# Substitutions in a nanobody against a DUF5655 domain-containing protein

The target is a DUF5655 domain-containing protein from Xanthomonadales. Every structure and outcome below is computed, resting on a model's own judgement of the interface, and none has been measured.

Target sequence: MRNRPTTLVDLYKALESIANSLGPIEFVSRQRYILLRSRRVFADVVVMSDALRLAIHLDRIVTHPLIIKTVAEGRQVTVVTKLRTREDLKAVQLLLREAYELSIA

Starting nanobody, the parent sequence: EVKLVESGGGLVQPGGSLRLSCAASGSISSLYIVGWYRQTPGKQRDLVADILLVGRTNYGDSVKGRFTISRDNTKNTVYLQMNSLKPEDTAVYYCYGETSSGKGYWGQGTQVTVSS

Co-folded model of the target and the binder:
């Protein structure tokens, strides 16, 4: 019997798989976070103790239950989400694609 | 191109405070990451603190709770407030910046010495 629940590692691997499906990207690991970069960074990830914190760089205001913070800087509007499940990840998947498409435009 | 210039280093007694500044020649808002590293002779540069464009801060374990990083995009400056300084904080402190495309810039360093 498997006695270990789905880990944040598995959730991160699911995020990684989704990101790779968007197109050519680089995962840039730093001590405390991971950058998702095409021609420029379009998202970053922190693996916390109980969640993934995913920042997504957009050019518009977005309302979504998983957003915990929004930061506007010039024309860039970054939404910060906190993801605990694969369903949470699925719920923000289209935002991540949108950010990728903006980063290569 | 970005040029980073540190200031504010010096000699201070244990328990004292210093504030480091890092001025950028280009727009600091073009840097996705800005931060501070420190180095003692014969060792690698260690992360002290960094701040991401969205304002998330990260600290090395030995300075957490004592040091505070901030950025002021209108002044093109990054600050490191260092409180409760200890002799083991003695090092050359380097400002570091990295663009969203991955290009990195280092300052020339400023010496901080904590000695009784």
């Amino acid at each position: 019997m498997r006695n270990r629940p789905t880990t944040l590692v598995d959730l991160y691997k699911a995020l990684e798989s989704i990101a790779n499906s968007l197109g050519p990207i680089e995962f840039v690991s730093r001590q405390r976070y991971i950058l998702l970069r095409s021609r420029r960074v379009f998202a970053d990830v922190v693996v916390m103790s109980d969640a993934l914190r995913l920042a997504i760089h957009l050019d518009r205001i977005v309302t979504h239950p998983l957003i915990i913070k929004t930061v506007a800087e010039g024309r860039q509007v970054t939404v910060v989400t906190k993801l605990r499940t694969r369903e949470d990840l699925k719920a923000v998947q289209l935002l991540l694609r949108e950010a990728y498409e903006l980063s290569i435009a | 191109e970005v040029k980073l210039v540190e200031s504010g280093g010096g000699l201070v007694q244990p328990g004292g405070s210093l504030r480091l500044s890092c001025a950028a020649s280009g727009s600091i808002s073009s840097l996705y990451i800005v931060g501070w590293y420190r180095q003692t002779p014969g060792k690698q540069r260690d992360l002290v603190a960094d701040i991401l464009l969205v304002g998330r801060t990260n600290y090395g374990d030995s300075v957490k709770g004592r040091f505070t990083i901030s950025r002021d995009n209108t002044k093109n400056t990054v600050y490191l407030q260092m409180n409760s300084l200890k002799p083991e904080d003695t090092a050359v402190y380097y400002c570091y910046g990295e663009t969203s495309s991955g290009k990195g810039y280092w300052g020339q360093g400023t010496q901080v010495t904590v000695s009784s």

Trial 1. Problem: In the binder, Tyr32 (CDR1) packs against the target's Leu35, Val41 and His57 and hydrogen-bonds with Asp44 and His57. Tyr59 (CDR2) offers a backbone hydrogen bond to Arg32. How does binding shift, if at all, with the Y32S, Y59W variant? Solution: It is predicted to shift downward, by a large margin, and the parent sequence stands. The model gives no reliable pose, so new contacts cannot be read. Serine is probably too small to replace the tyrosine ring, though the two substitutions are not separated.

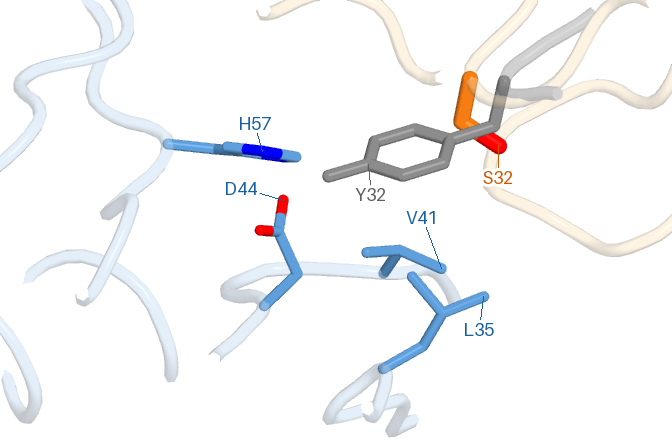
Close-up of Y32S, with the old side chain in gray, the new one in orange, and the target's Leu35, Val41, Asp44 and His57 in blue. Here and below, any dashes link polar atoms that lie close in one sampled model; the text counts only contacts that most of the models share.

Trial 2. Problem: Asp50 (CDR2) hydrogen-bonds with the target's Tyr33 and packs against it. Can D50K be regarded as beneficial for engagement of the target? Solution: No, it is predicted to be strongly detrimental, and the parent sequence is kept. Again the pose is too uncertain to describe. The likely reason is charge: lysine puts a positive group where the target already shows arginines.

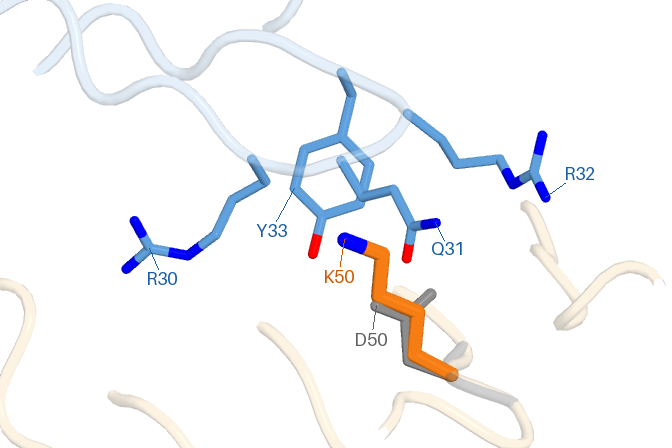
Close-up of D50K, laid onto the earlier design's pose, with the target's Arg30, Gln31, Arg32 and Tyr33.

Trial 3. Problem: Consider Y32F with D50L. Tyr32 has its packing and its hydrogen bonds with the target's Asp44 and His57; Asp50 has its hydrogen bond with Tyr33. Does the pair raise, lower or preserve binding? Solution: The prediction is that it lowers binding, and the parent sequence is unchanged. No dependable pose emerges. Both replacements remove a polar group that was hydrogen-bonded to the target, which may be the cause, but the shares of the two cannot be told apart.

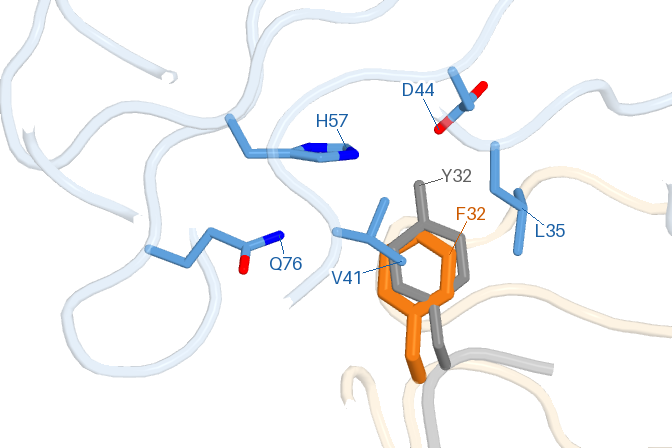
Close-up of Y32F, with the target's Leu35, Val41, Asp44, His57 and Gln76.

Trial 4. Problem: Sort D50V with G102D into one of three bins: stronger binder, weaker binder, or no change. Asp50 bonds with and packs on the target's Tyr33, while Gly102 (CDR3) makes only slight contact with Arg37. Solution: Weaker binder, by a wide predicted margin; the parent sequence remains. The pose is unreliable. Valine cannot supply the charge or hydrogen bond of Asp50, a plausible reason, though G102D may contribute.

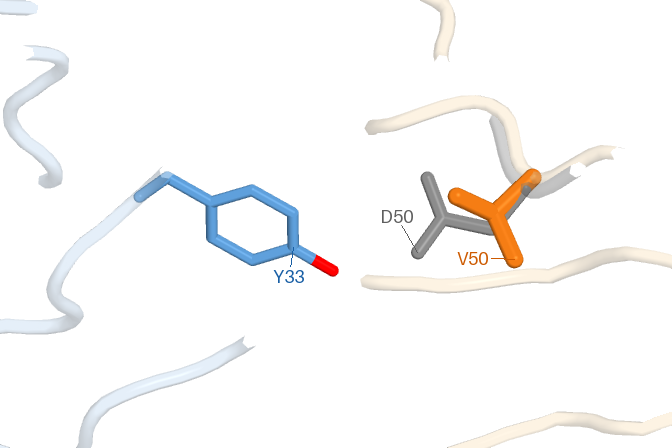
Close-up of D50V, with the target's Tyr33.

Trial 5. Problem: Gly102 now changes alone, starting from that same slight contact with the target's Arg37. How does binding shift, if at all, with the G102R variant? Solution: A large downward shift is predicted, so the parent sequence holds. The model finds no pose worth reading. Arginine is bulky and carries the same charge as nearby Arg37, and either property could be at fault.

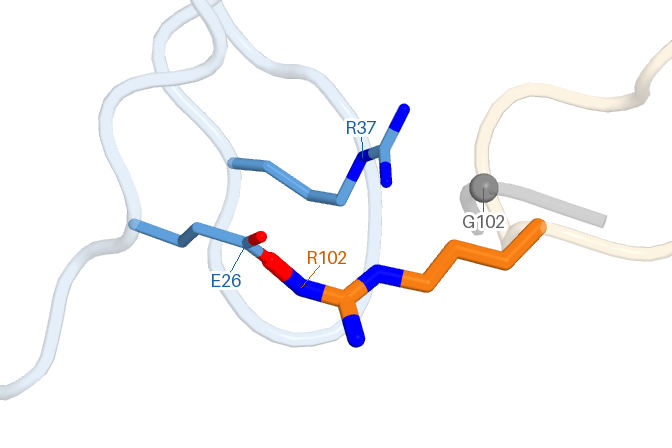
Close-up of G102R, with the target's Glu26 and Arg37.

Trial 6. Problem: Leu53 (CDR2) only grazes the target's Glu73 and Gln76. Is L53Q beneficial for engagement of the target? Solution: Yes, it is predicted to be beneficial, and L53Q is carried into the parent sequence. Gln53 forms a hydrogen bond with Gln76. A polar side chain probably suits these polar neighbors better than leucine does.

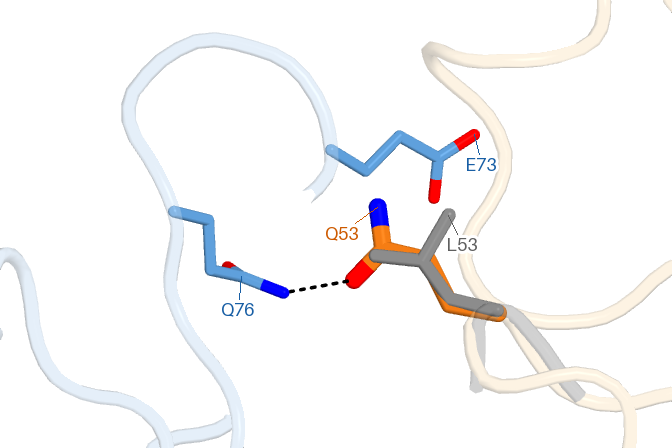
Close-up of L53Q, with the target's Glu73 and Gln76.

Trial 7. Problem: Consider R56Y, E98I and S101Y together. Arg56 (CDR2) packs on the target's Val46 and Arg53, with its like charge close to Arg53. Glu98 (CDR3) forms salt bridges with Arg30 and Arg37, and Ser101 (CDR3) lightly touches Arg37, Arg39 and Arg40. Is binding raised, lowered or preserved? Solution: Lowered, according to the prediction; the parent sequence stays. Tyr56 packs on Tyr33, Val46 and Arg53, and Tyr101 on Arg40, but Ile98 merely grazes Arg30. Asp61 also loses its salt bridge with Arg32. Loss of the Glu98 charge is a likely cause, though the trial does not isolate it.

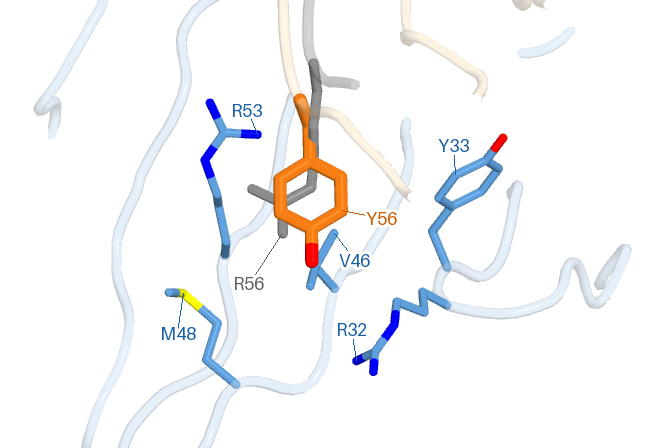
Close-up of R56Y, with the target's Arg32, Tyr33, Val46, Met48 and Arg53.

Trial 8. Problem: Sort V54T, T57Q and S100W, made together, as stronger binder, weaker binder, or no change. Val54 (CDR2) packs on the target's Thr78, and Thr57 (CDR2) has no steady contact. Ser100 (CDR3) shares a backbone-to-backbone hydrogen bond with Val41, and its side chain bonds to that residue's backbone too. Solution: Stronger binder, by a large predicted margin, and all three join the parent sequence. Trp100 keeps the backbone pairing and packs on Val41, His57 and Gln76. Thr54 packs on Val80 and has a backbone hydrogen bond to Lys69; Gln57 still touches nothing steadily. Tryptophan's broad aromatic surface may account for much of the gain, but this trial alone cannot show it.

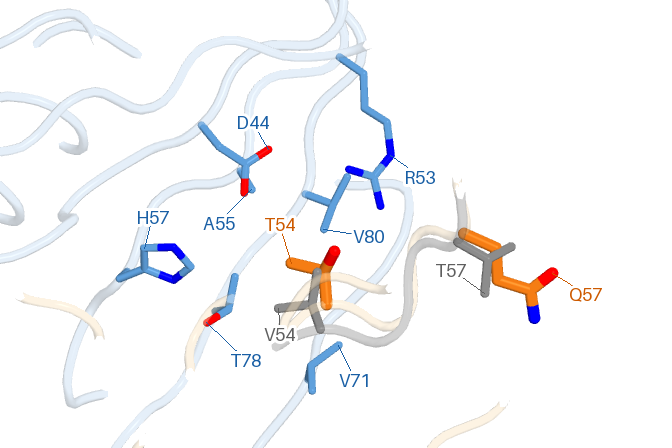
Close-up of V54T and T57Q, with the target's Asp44, Arg53, Ala55, His57, Val71, Thr78 and Val80.

Trial 9. Problem: Ser101 lightly touches the target's Arg37, Arg39 and Arg40. How does binding shift, if at all, with the S101H variant? Solution: It is predicted not to shift appreciably, and the parent sequence is retained. His101 packs on Arg40, a contact that seems to add little.

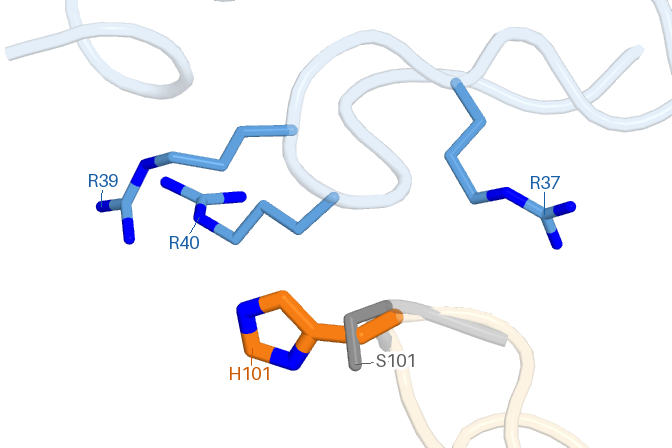
Close-up of S101H, with the target's Arg37, Arg39 and Arg40.

Trial 10. Problem: Trp100 packs on the target's Val41, His57 and Gln76 and pairs with Val41 through the backbone. Would W100D benefit engagement of the target? Solution: No, it is predicted to be severely detrimental, and Trp100 stays in the parent sequence. Asp100 keeps the backbone pairing but packs only on Arg40. Losing the large aromatic surface is the likely reason, and a negative charge beside an arginine does not make up for it.

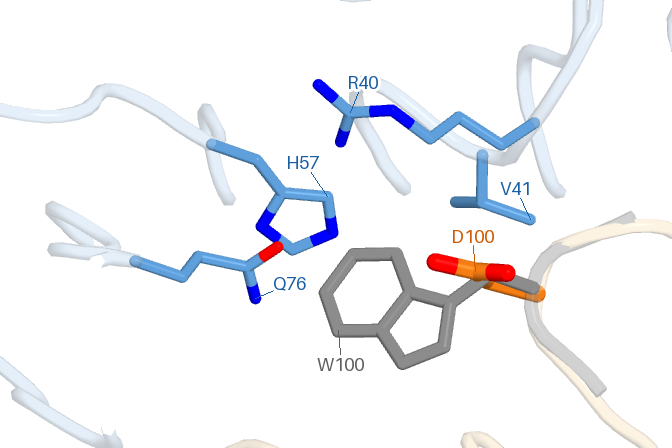
Close-up of W100D, with the target's Arg40, Val41, His57 and Gln76.

Trial 11. Problem: Consider L52S with G55T. Leu52 (CDR2) packs on the target's Tyr33, and Gly55 (CDR2) lightly touches Lys69. Does the pair raise, lower or preserve binding? Solution: It lowers binding greatly in the prediction, so the parent sequence is untouched. Thr55 gains a hydrogen bond with Lys69, but Ser52 scarcely reaches Tyr33, and Asp50 and Asn58 stop packing there as well. Serine probably offers too little greasy surface, though G55T may share the blame.

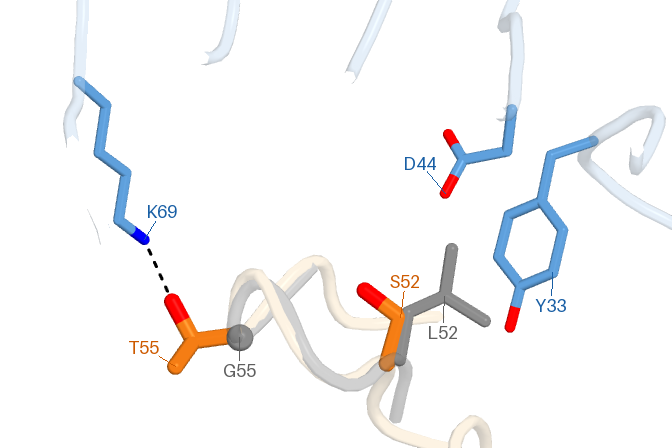
Close-up of L52S and G55T, with the target's Tyr33, Asp44 and Lys69.

Trial 12. Problem: Thr54 packs on the target's Val80 and has a backbone hydrogen bond to Lys69. Into which bin does T54I fall: stronger binder, weaker binder, or no change? Solution: Weaker binder, by prediction; the parent sequence keeps Thr54. Ile54 retains the backbone bond and packs on Thr78 instead, while Tyr32 no longer packs on Asp44, nor Arg56 on Arg53. The extra bulk of isoleucine may disturb the fit.

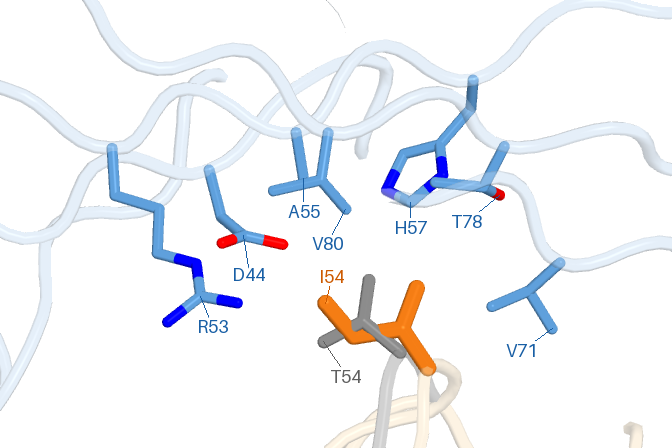
Close-up of T54I, with the target's Asp44, Arg53, Ala55, His57, Val71, Thr78 and Val80.

Trial 13. Problem: Trp100 is tested again, with its packing on the target's Val41, His57 and Gln76 and its backbone pairing. How does binding shift, if at all, with the W100F variant? Solution: It is predicted to shift downward, and the parent sequence stands. Phe100 keeps the backbone pairing and packs on Arg40, His57 and Gln76, but not on Val41. The smaller ring probably covers less of the target.

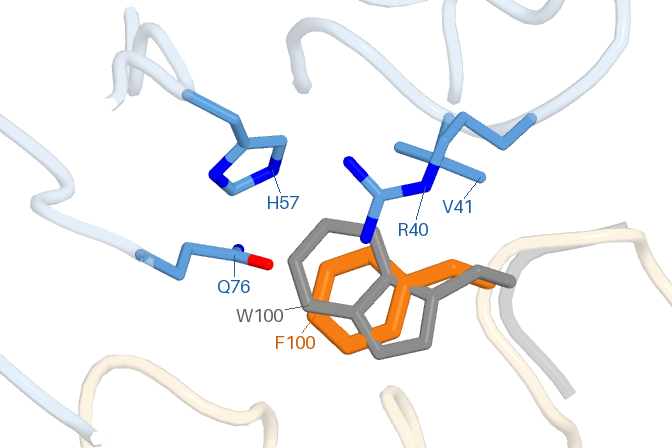
Close-up of W100F, with the target's Arg40, Val41, His57 and Gln76.

Trial 14. Problem: Asp50 hydrogen-bonds with and packs on the target's Tyr33, Leu52 packs on the same residue, and Gln53 now hydrogen-bonds with Thr78. Are D50I, L52I and Q53Y together beneficial? Solution: No, they are predicted to be highly detrimental, and none is adopted into the parent sequence. Ile50 and Ile52 still pack on Tyr33, and Tyr53 packs on Val71 and Gln76, but the hydrogen bonds of Asp50 and Gln53 are gone, as is Asp61's salt bridge with Arg32. Loss of the Asp50 charge is a reasonable suspect among three changes.

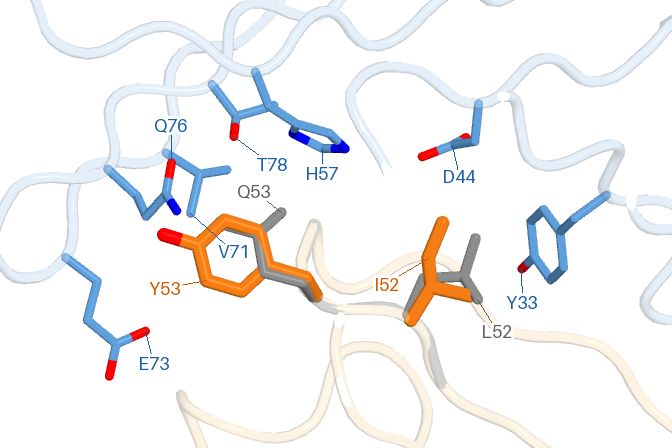
Close-up of Q53Y and L52I, with the target's Tyr33, Asp44, His57, Val71, Glu73, Gln76 and Thr78.

Trial 15. Problem: Consider N58Y with S101D. Asn58 (CDR2) packs on the target's Arg32 and Tyr33; Ser101 lightly touches Arg37, Arg39 and Arg40. Is binding raised, lowered or preserved? Solution: Lowered, and by a large margin in the prediction; the parent sequence persists. Both new residues keep much the same contacts as the old. Elsewhere, the binder's Lys64 comes close to like-charged Arg32, and two packing contacts vanish. These changes do not clearly explain so large a drop.

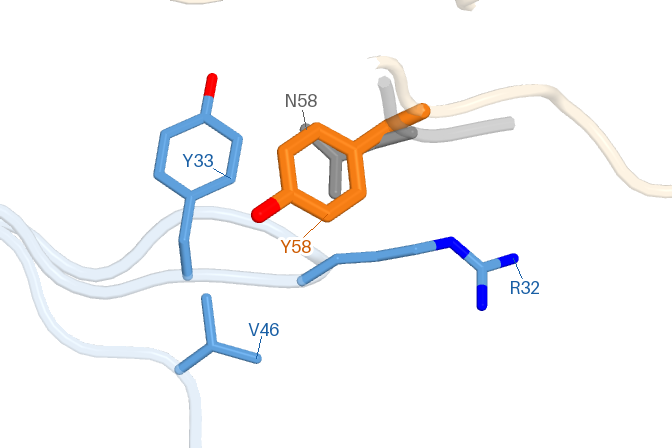
Close-up of N58Y, with the target's Arg32, Tyr33 and Val46.

Trial 16. Problem: Sort T54V, N58Y and Y59I as stronger binder, weaker binder, or no change. Thr54 packs on the target's Val80 and bonds to Lys69 through its backbone, Asn58 packs on Arg32 and Tyr33, and Tyr59 has a backbone hydrogen bond to Arg32. Solution: No change of note is predicted, and the parent sequence is kept. Val54 holds the backbone bond and packs on Thr78. Tyr58 packs on Gln31 and Arg32 and gains a backbone bond to Tyr33, while Ile59 has no steady contact. Gains and losses seem to balance.

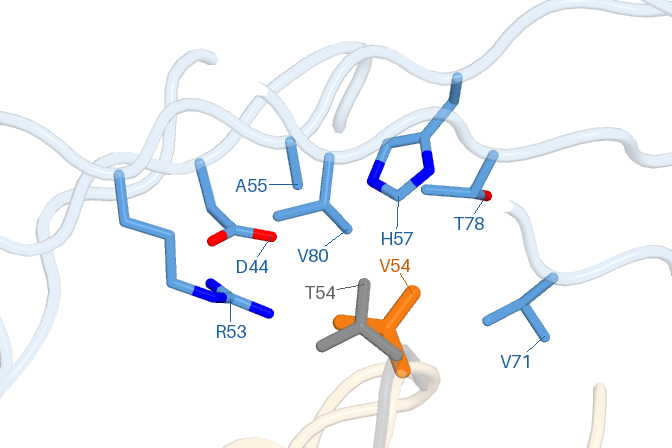
Close-up of T54V, with the target's Asp44, Arg53, Ala55, His57, Val71, Thr78 and Val80.

Trial 17. Problem: Arg56 packs on the target's Val46 and Arg53, its charge close to Arg53's, and Gly104 (CDR3) has no steady contact. How does binding shift, if at all, with the R56V, G104Q variant? Solution: It is predicted to shift upward, and both substitutions enter the parent sequence. Val56 packs on Tyr33 and Val46, Ile33 and Leu52 now pack on Leu35, and Gln104 remains without steady contact. Removing a like-charge clash probably helps, though the two substitutions were not tested apart.

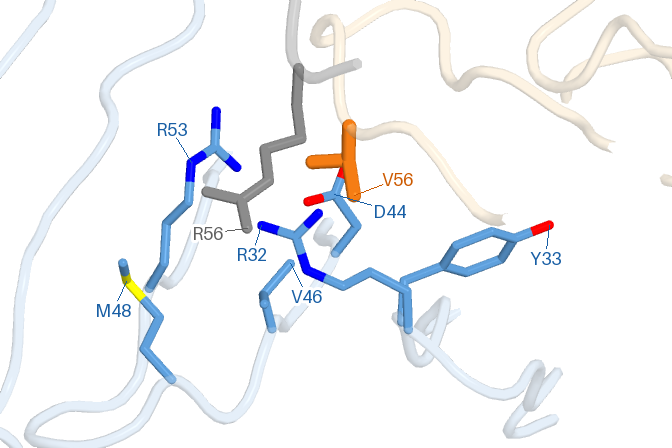
Close-up of R56V, with the target's Arg32, Tyr33, Asp44, Val46, Met48 and Arg53.

The best design overall is the parent sequence after this trial, carrying L53Q, V54T, R56V, T57Q, S100W and G104Q. It is predicted to bind far better than the starting nanobody.

Final design: EVKLVESGGGLVQPGGSLRLSCAASGSISSLYIVGWYRQTPGKQRDLVADILQTGVQNYGDSVKGRFTISRDNTKNTVYLQMNSLKPEDTAVYYCYGETWSGKQYWGQGTQVTVSS

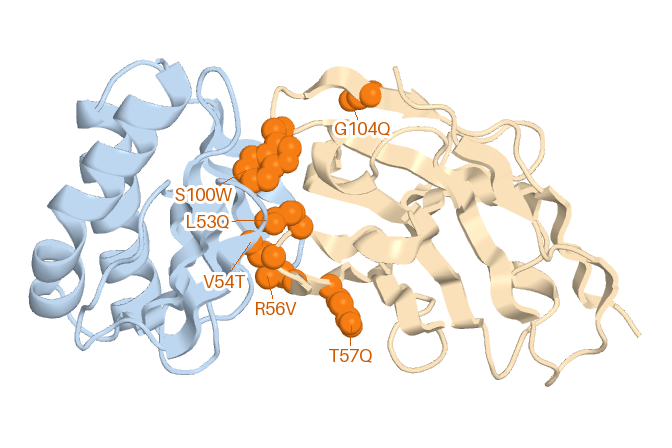
The whole final complex, with the target in pale blue, the binder in pale orange, and the side chains that differ from the start as orange spheres.

## What this target wants from a binder

The predictions favor a large aromatic side chain at position 100, against the target's Val41, His57 and Gln76. Tryptophan is the best of those tried there, and phenylalanine and aspartate both fall short when tested alone. They favor an acid at position 50, beside Tyr33: lysine fails alone, and leucine, valine and isoleucine fail in company. Tyrosine at 32 looks valuable for both its ring and its hydrogen bonds, though each replacement came with another substitution.

Position 53 suits a polar side chain such as glutamine. Position 54 accepts threonine, and apparently valine, but not the bulkier isoleucine. Leucine at 52 and valine at 56 offer greasy surface to the target's Tyr33 and its neighbors, with the evidence at both drawn from combined changes. Glutamate at 98 is worth keeping for its salt bridge with Arg37, again with that doubt.

What to avoid is added positive charge facing this arginine-rich surface, and arginine in place of Gly102. Nor does negative charge help everywhere: aspartate fails at 100, and at 101 it appears only in a losing pair. Position 101 gains nothing from histidine.